# Substitutions in a minibinder against a DUF6455 domain-containing protein

The binder covered a largely helical surface of the target, a DUF6455 domain-containing protein from Rhodobacterales, where nonpolar side chains lay among numerous glutamates. The binder had 77 residues and met this surface with two helices and adjoining loops.

Target sequence: MLGLSRLEKHAELVERMAETLGVDLTEEQMTARMTPEDLHETVLRCTTCLEEGACQQFLTLNHDRGADTAPGFCRNKALLEAMRPTDSEA

Starting binder sequence: KKRPKSKLSKRQILRFFKAHVRWNFENLSPDEFRFYAKRYKRMYKKRLKESVDDPVAIEEAIAEMEEEIEELDELLN

Predicted structure:
């Protein structure tokens, strides 16, 4: 088991999924809307996912245009979708 | 589709950085602390370069971030 390797992979997946949904995780952290505890829990939740292959495919297919919703298997779906800006905020 | 970026001063950026790194130090394992510290340093360094015009102030802020991480890391040994 390589704990740091898993953290690196899943932190990247969380960041890419957020970006695909239009969420700037750096900005959420810089404005305290996402605490360090929130980030760590989000990454840990992602490590419990059994659908890494499907996740990678989704991220690749939606890289250029983005997406309005995360895949149903995503353990962070509700959290990340709730962070999306509304039309008035955009 | 994106929120506008907030306007943050050097002081605010350093304050958020230190708060985040210290929370991780107090609550996570040493390996997790080091992992996030590296990522936070990269993230806040980028934001400093975007928000602060004075290159000397940027380098001073980066040095403060590195010193904070080093001080906390030494306490883990």

All structures and binding effects described here were computed by prediction, and none was measured in the laboratory. Each mutant was compared with the baseline, meaning the best design up to that point.

1. Evaluation of N24S with Y36I predicted poorer binding than the starting design. In binder helix 2, Y36 had rested against target L39 and H40 and hydrogen-bonded to H40, whereas isoleucine held no steady contact. Position 24, in helix 1, had only grazed target P36. Loss of the aromatic ring's reach was the likelier cause, although the substitutions were not tested separately.

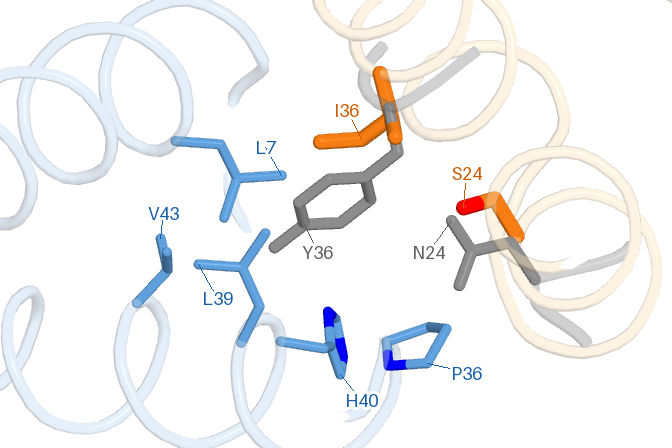
Y36I and N24S near target L7, P36, L39, H40 and V43, with old side chains in gray, new ones in orange and target residues in blue. Here and below, any dashes link polar atoms that lie close in one sampled model; the text goes by what most predictions agree on, which may be fewer bonds.

2. Introduced into the baseline, K1R and Y40F left predicted binding about the same. In the binder's N-terminal loop, R1 lay against target A90, which lysine had only brushed. In helix 2, F40 settled against target L39, where tyrosine had made marginal contact. These closer contacts brought no clear benefit, and the starting design was kept.

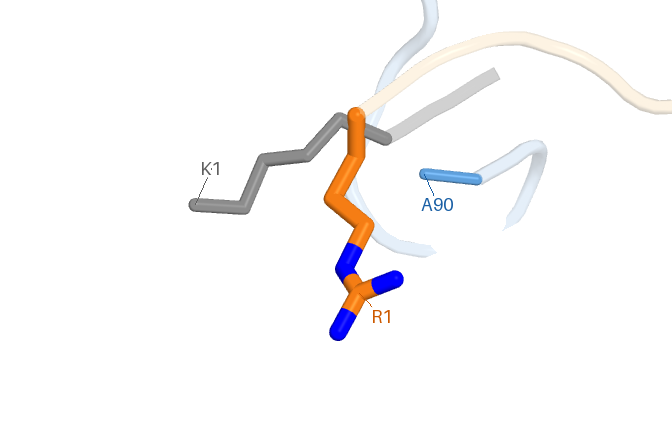
K1R beside target A90.

3. The F35I mutant, set against the baseline, was predicted to bind more tightly. On helix 2, phenylalanine had contacted target L7, E8 and A11, while isoleucine contacted L4, L7 and E8. The smaller, branched side chain may have fitted better against the two leucines. Among other shifts, binder E32 moved its packing from target H40 to L7, and binder K5 gained a salt bridge with target D24. F35I was carried forward.

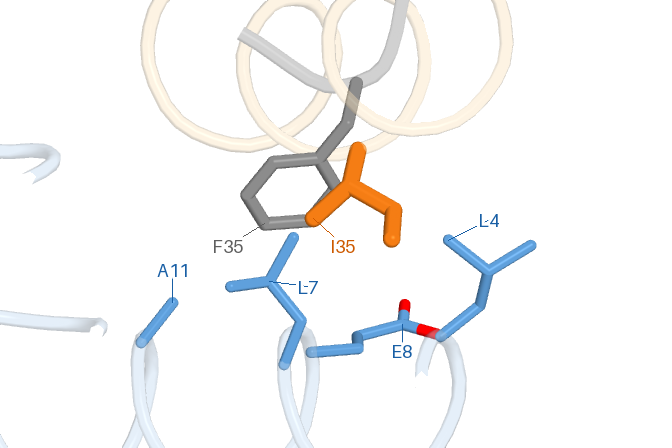
F35I among target L4, L7, E8 and A11.

4. Modelling Y36F suggested better binding. Tyrosine had contacted target L39, H40 and V43; phenylalanine gave up the hydrogen bond to H40 and lay against L7, H40 and V43. Binder E32 now hydrogen-bonded to that histidine, and binder Y40 replaced Y44 as a hydrogen-bond partner of target Q29. Removing the hydroxyl plausibly let the ring sit in more nonpolar surroundings while a neighbour satisfied the histidine. Y36F joined F35I in the baseline.

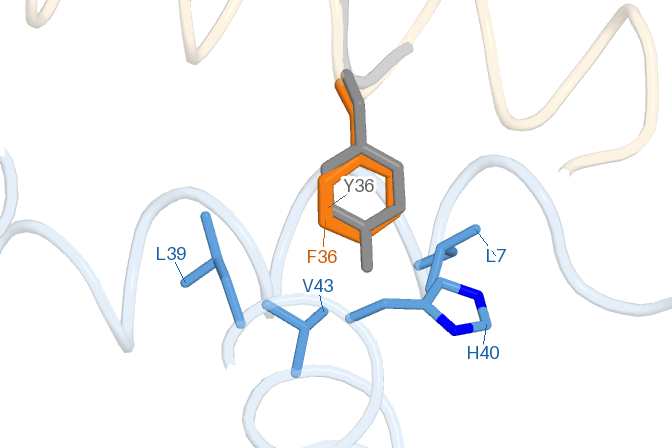
Y36F with target L7, L39, H40 and V43.

5. Placed in the baseline, R39I did not appreciably alter computed binding. The helix 2 arginine had touched target A11 and E12 and formed a salt bridge with E15. Isoleucine kept only the A11 contact, while binder M43 gained packing with target L25 and T26. Either the salt bridge contributed little or the new packing offset its loss. The substitution was not retained.

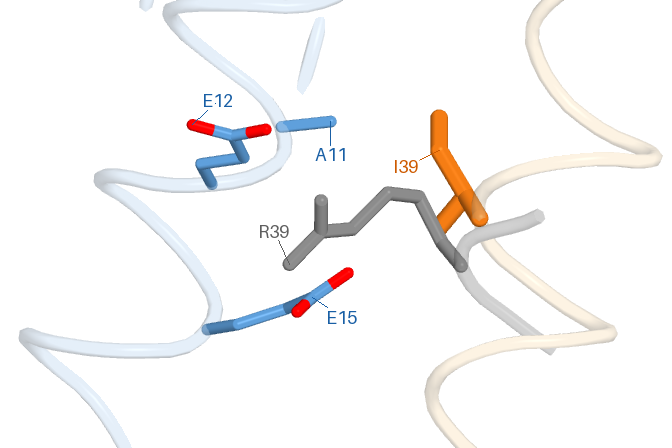
R39I near target A11, E12 and E15.

6. Relative to the baseline, the F36K mutant was predicted to bind far more weakly. The binder's ring had been lodged against target L7, H40 and V43. With lysine, the complex could not be placed reliably, so no new contacts could be assigned. A flexible, charged side chain was probably ill suited to this largely nonpolar patch.

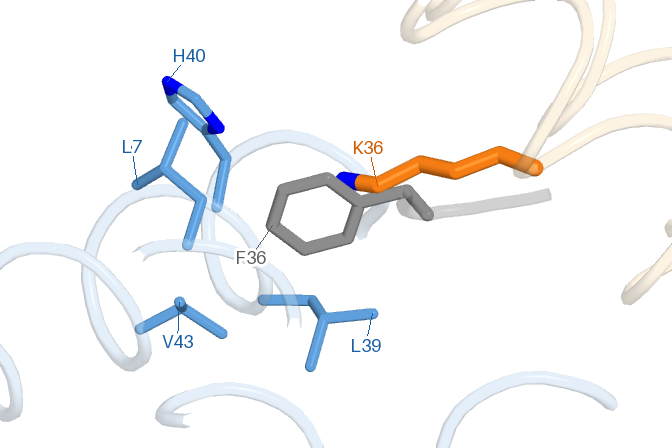
F36K with target L7, L39, H40 and V43.

7. Calculations on K2W indicated essentially unchanged binding. In the binder's N-terminal loop, lysine had only skimmed target P85 and A90, and tryptophan found no lasting partner. There was apparently little to lose, and the large ring added nothing. The baseline stood.

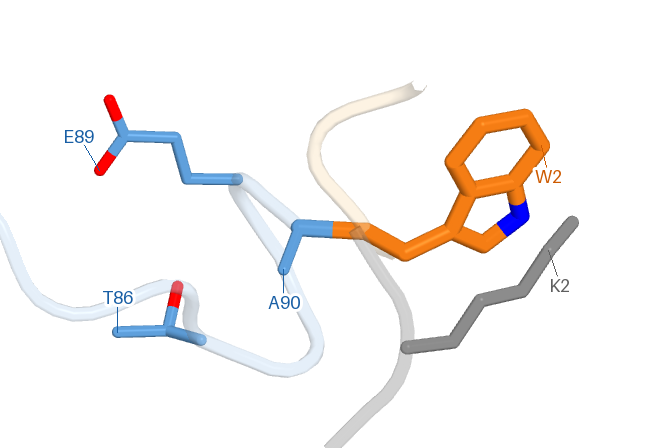
K2W near target T86, E89 and A90, with the old binder laid onto the new pose.

8. Swapped into the baseline, K1W impaired predicted binding. The binder's first residue had formed a salt bridge with target D87, and tryptophan made no stable contact in its place. Unlike the neighbouring lysine, K1 had a charge partner to lose, which may explain why the same replacement was costly here.

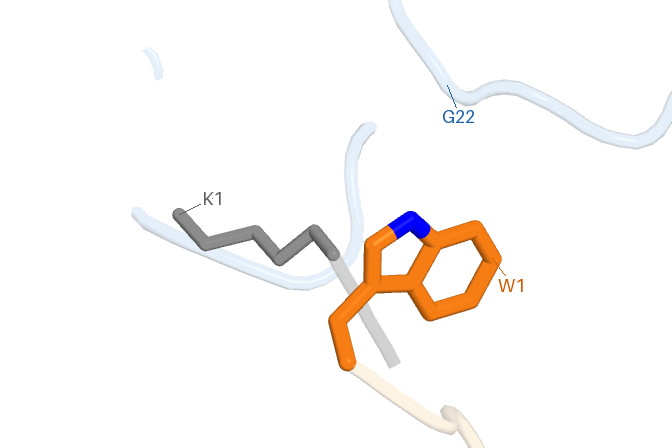
K1W near target G22, with the old binder laid onto the new pose.

9. The mutant carrying K5R and I35F was expected to bind much more weakly than the baseline. In the binder loop, R5 preserved the salt bridge with target D24. The restored F35 exchanged target L4 for A11, and the binder lost contacts from E32 to target L7, K38 to target E8 and Y40 to target Q29. The ring was the stronger suspect, given mutant 3, but this pair did not isolate it.

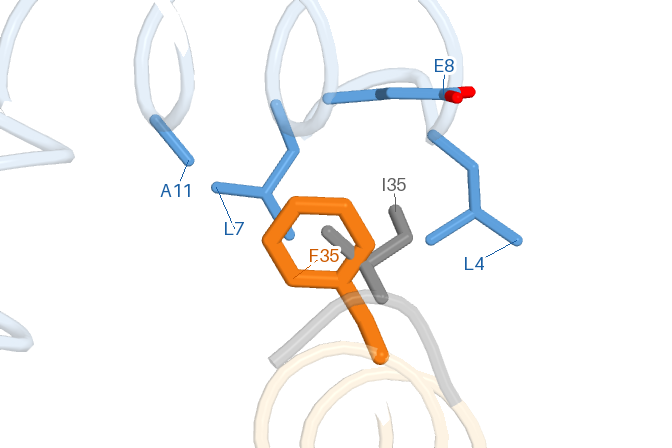
I35F among target L4, L7, E8 and A11.

10. Evaluation of R3E with F36S predicted far poorer binding. Binder R3 had leaned on target P85, and binder F36 on target L7, H40 and V43; neither replacement kept a steady contact. The hydrogen bond from binder E32 to target H40 also disappeared. Serine was probably too small and polar to replace the ring, and glutamate brought negative charge toward an acidic surface. Their shares of the loss could not be separated.

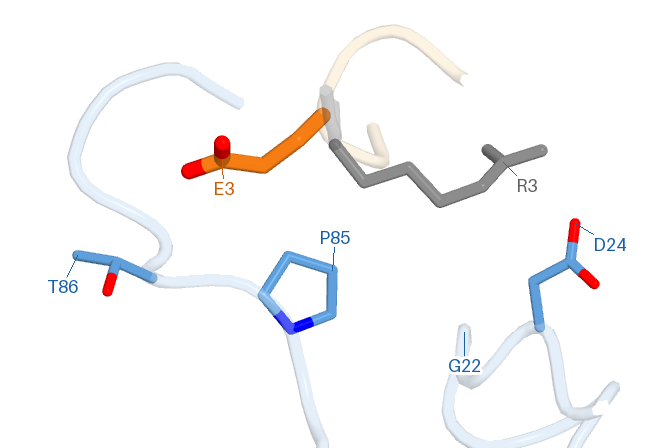
R3E near target G22, D24, P85 and T86.

11. Added to the baseline, K2R and L8F strengthened predicted binding. Both lay in the binder's N-terminal loop. R2 rested against target G22, whereas lysine had made only glancing contacts. F8 kept leucine's partner, target M30, and its ring may have offered the methionine a broader surface. Neither substitution could be credited alone, and both were carried forward with F35I and Y36F.

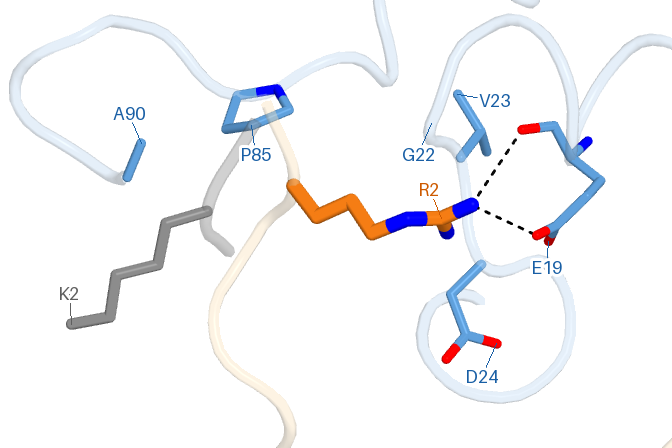
K2R with target E19, G22, V23, D24, P85 and A90.

12. Compared with this baseline, the L28H and Y40F mutant was predicted to bind far less tightly. In the loop between the binder helices, H28 still touched target H40, but binder E32 lost its hydrogen bond to that residue. Binder F40 kept target L39 but lost both packing and a hydrogen bond with Q29. Y40F had been tolerated in mutant 2, before that bond existed, so the hydroxyl may have become useful since. L28H could equally have been responsible.

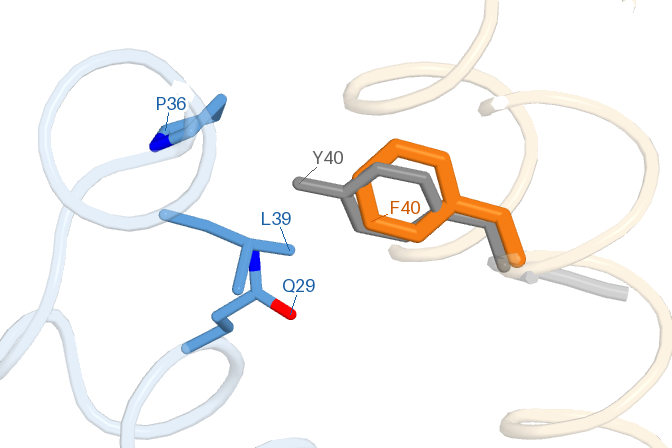
Y40F near target Q29, P36 and L39.

13. Modelling M43Y suggested much poorer binding. The helix 2 methionine had contacted target E15. Tyrosine kept that contact, added a hydrogen bond to it and reached target T26 and L39. Meanwhile, binder R39 lost packing with target A11 and E15, and binder K1 with target A90. The bulky ring may have crowded its neighbours, but the contacts did not readily explain so large a loss.

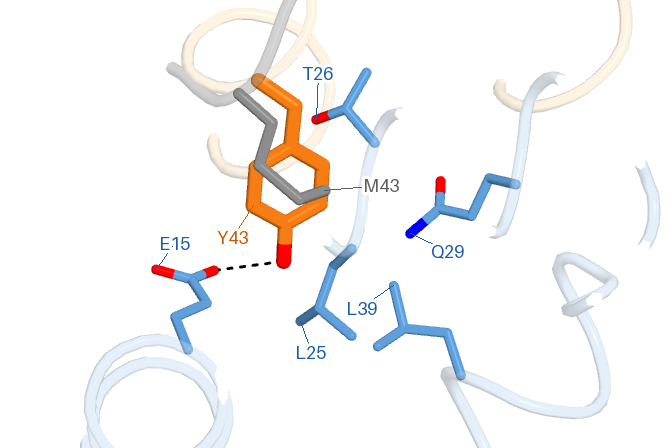
M43Y among target E15, L25, T26, Q29 and L39.

14. Introduced alone into the baseline, I35F sharply reduced computed binding. The binder side chain again traded target L4 for A11. Binder D31 also lost target L4, and binder E32 and F36 both lost target L7. The ring appeared to disturb the seating of this part of helix 2 against the leucines, an effect that could have accounted for mutant 9 without K5R.

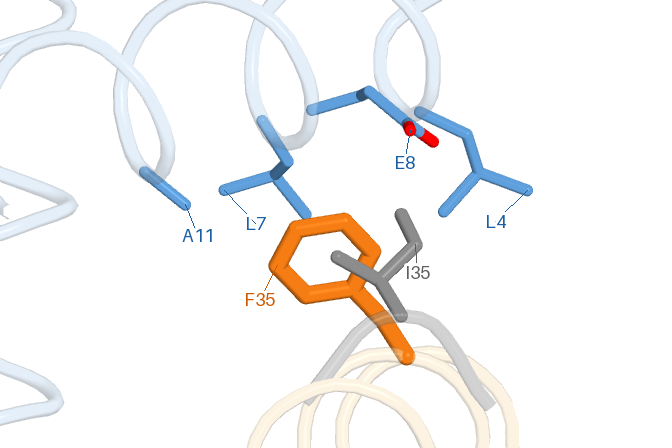
I35F with target L4, L7, E8 and A11.

15. Against the baseline, the K5G and R39K mutant was predicted to bind more weakly. Glycine removed the binder loop's salt bridge with target D24 and only brushed E27. Binder K39 kept the bridge to target E15, hydrogen-bonded to the backbone of A11 and touched target L39. Because position 39 had tolerated isoleucine, K5G seemed the likelier cause, though it was not tested alone.

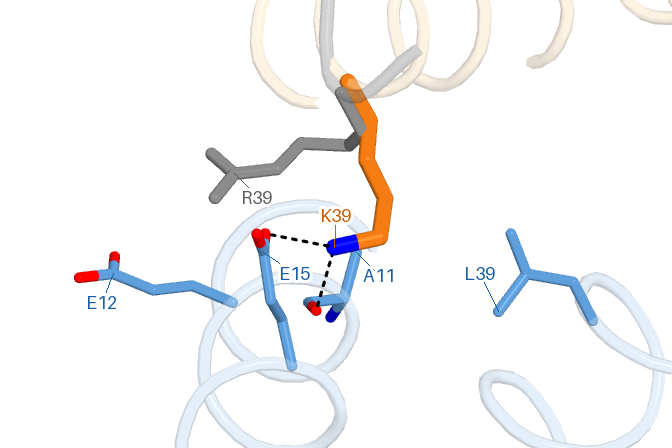
R39K near target A11, E12, E15 and L39.

16. Calculations on R39Y with Y40E pointed to poorer binding. Binder Y39 lost the salt bridge but made hydrogen bonds and packing contacts with target A11 and E15. Binder E40 scarcely reached target Q29 and L39, both of which tyrosine had engaged. The lost contacts at position 40, or the pair's more negative charge opposite an acidic target, could have explained the decline.

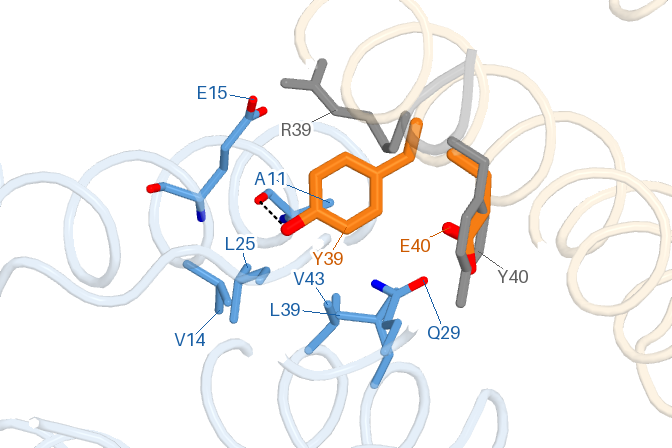
R39Y and Y40E with target A11, V14, E15, L25, Q29, L39 and V43.

17. Placed in the baseline, L28E weakened predicted binding. The binder loop's new glutamate retained leucine's contact with target H40 and added a hydrogen bond, but binder E32 lost its own bond to that histidine. One polar partner thus seemed merely to displace another. The E32 bond had also vanished in the mutant containing L28H, consistent with a preference for a nonpolar residue at position 28.

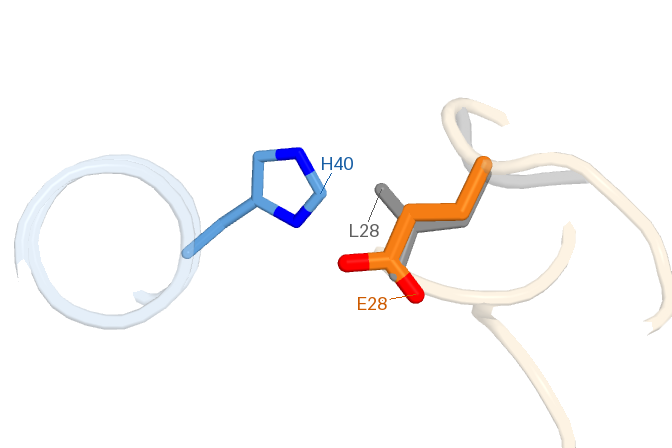
L28E beside target H40.

The best design overall was mutant 11, which carried K2R, L8F, F35I and Y36F. It was predicted to bind far better than the starting design, and its interface was modelled with confidence.

Final binder sequence: KRRPKSKFSKRQILRFFKAHVRWNFENLSPDEFRIFAKRYKRMYKKRLKESVDDPVAIEEAIAEMEEEIEELDELLN

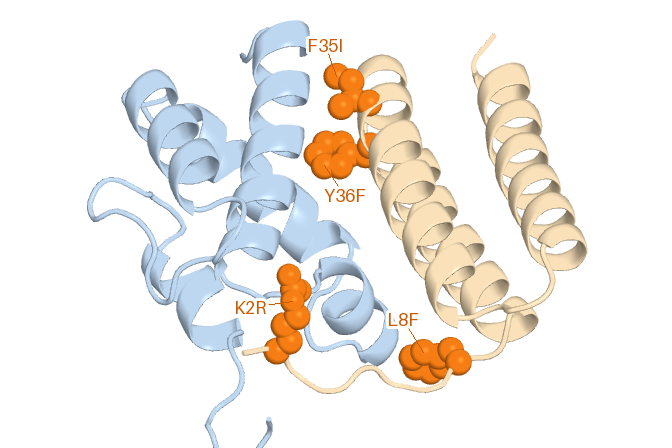
The whole final complex, with the target in pale blue, the binder in pale orange and side chains that differ from the start as orange spheres.

The predictions favored an interface built around two nonpolar residues on binder helix 2: a compact, branched isoleucine at 35 against target L4 and L7, and a phenylalanine at 36 against target L7, H40 and V43. Around them, the preferred arrangement had binder L28 resting on target H40, binder E32 hydrogen-bonded to that histidine, and methionine at binder position 43. Evidence from paired substitutions, and therefore less certain, supported binder Y40 at target Q29, F8 at target M30 and R2 at target G22. Positive charges in the N-terminal loop also appeared useful, with binder K1 paired to target D87 and, more tentatively, K5 to target D24.

The predictions disfavored phenylalanine at binder position 35, lysine at 36, tyrosine at 43, glutamate at 28 and tryptophan at 1. Smaller side chains at 36 also fared badly, though only tested in pairs, while position 39 tolerated the loss of its salt bridge. Additional contacts did not ensure better predicted binding, particularly when neighbouring residues lost theirs.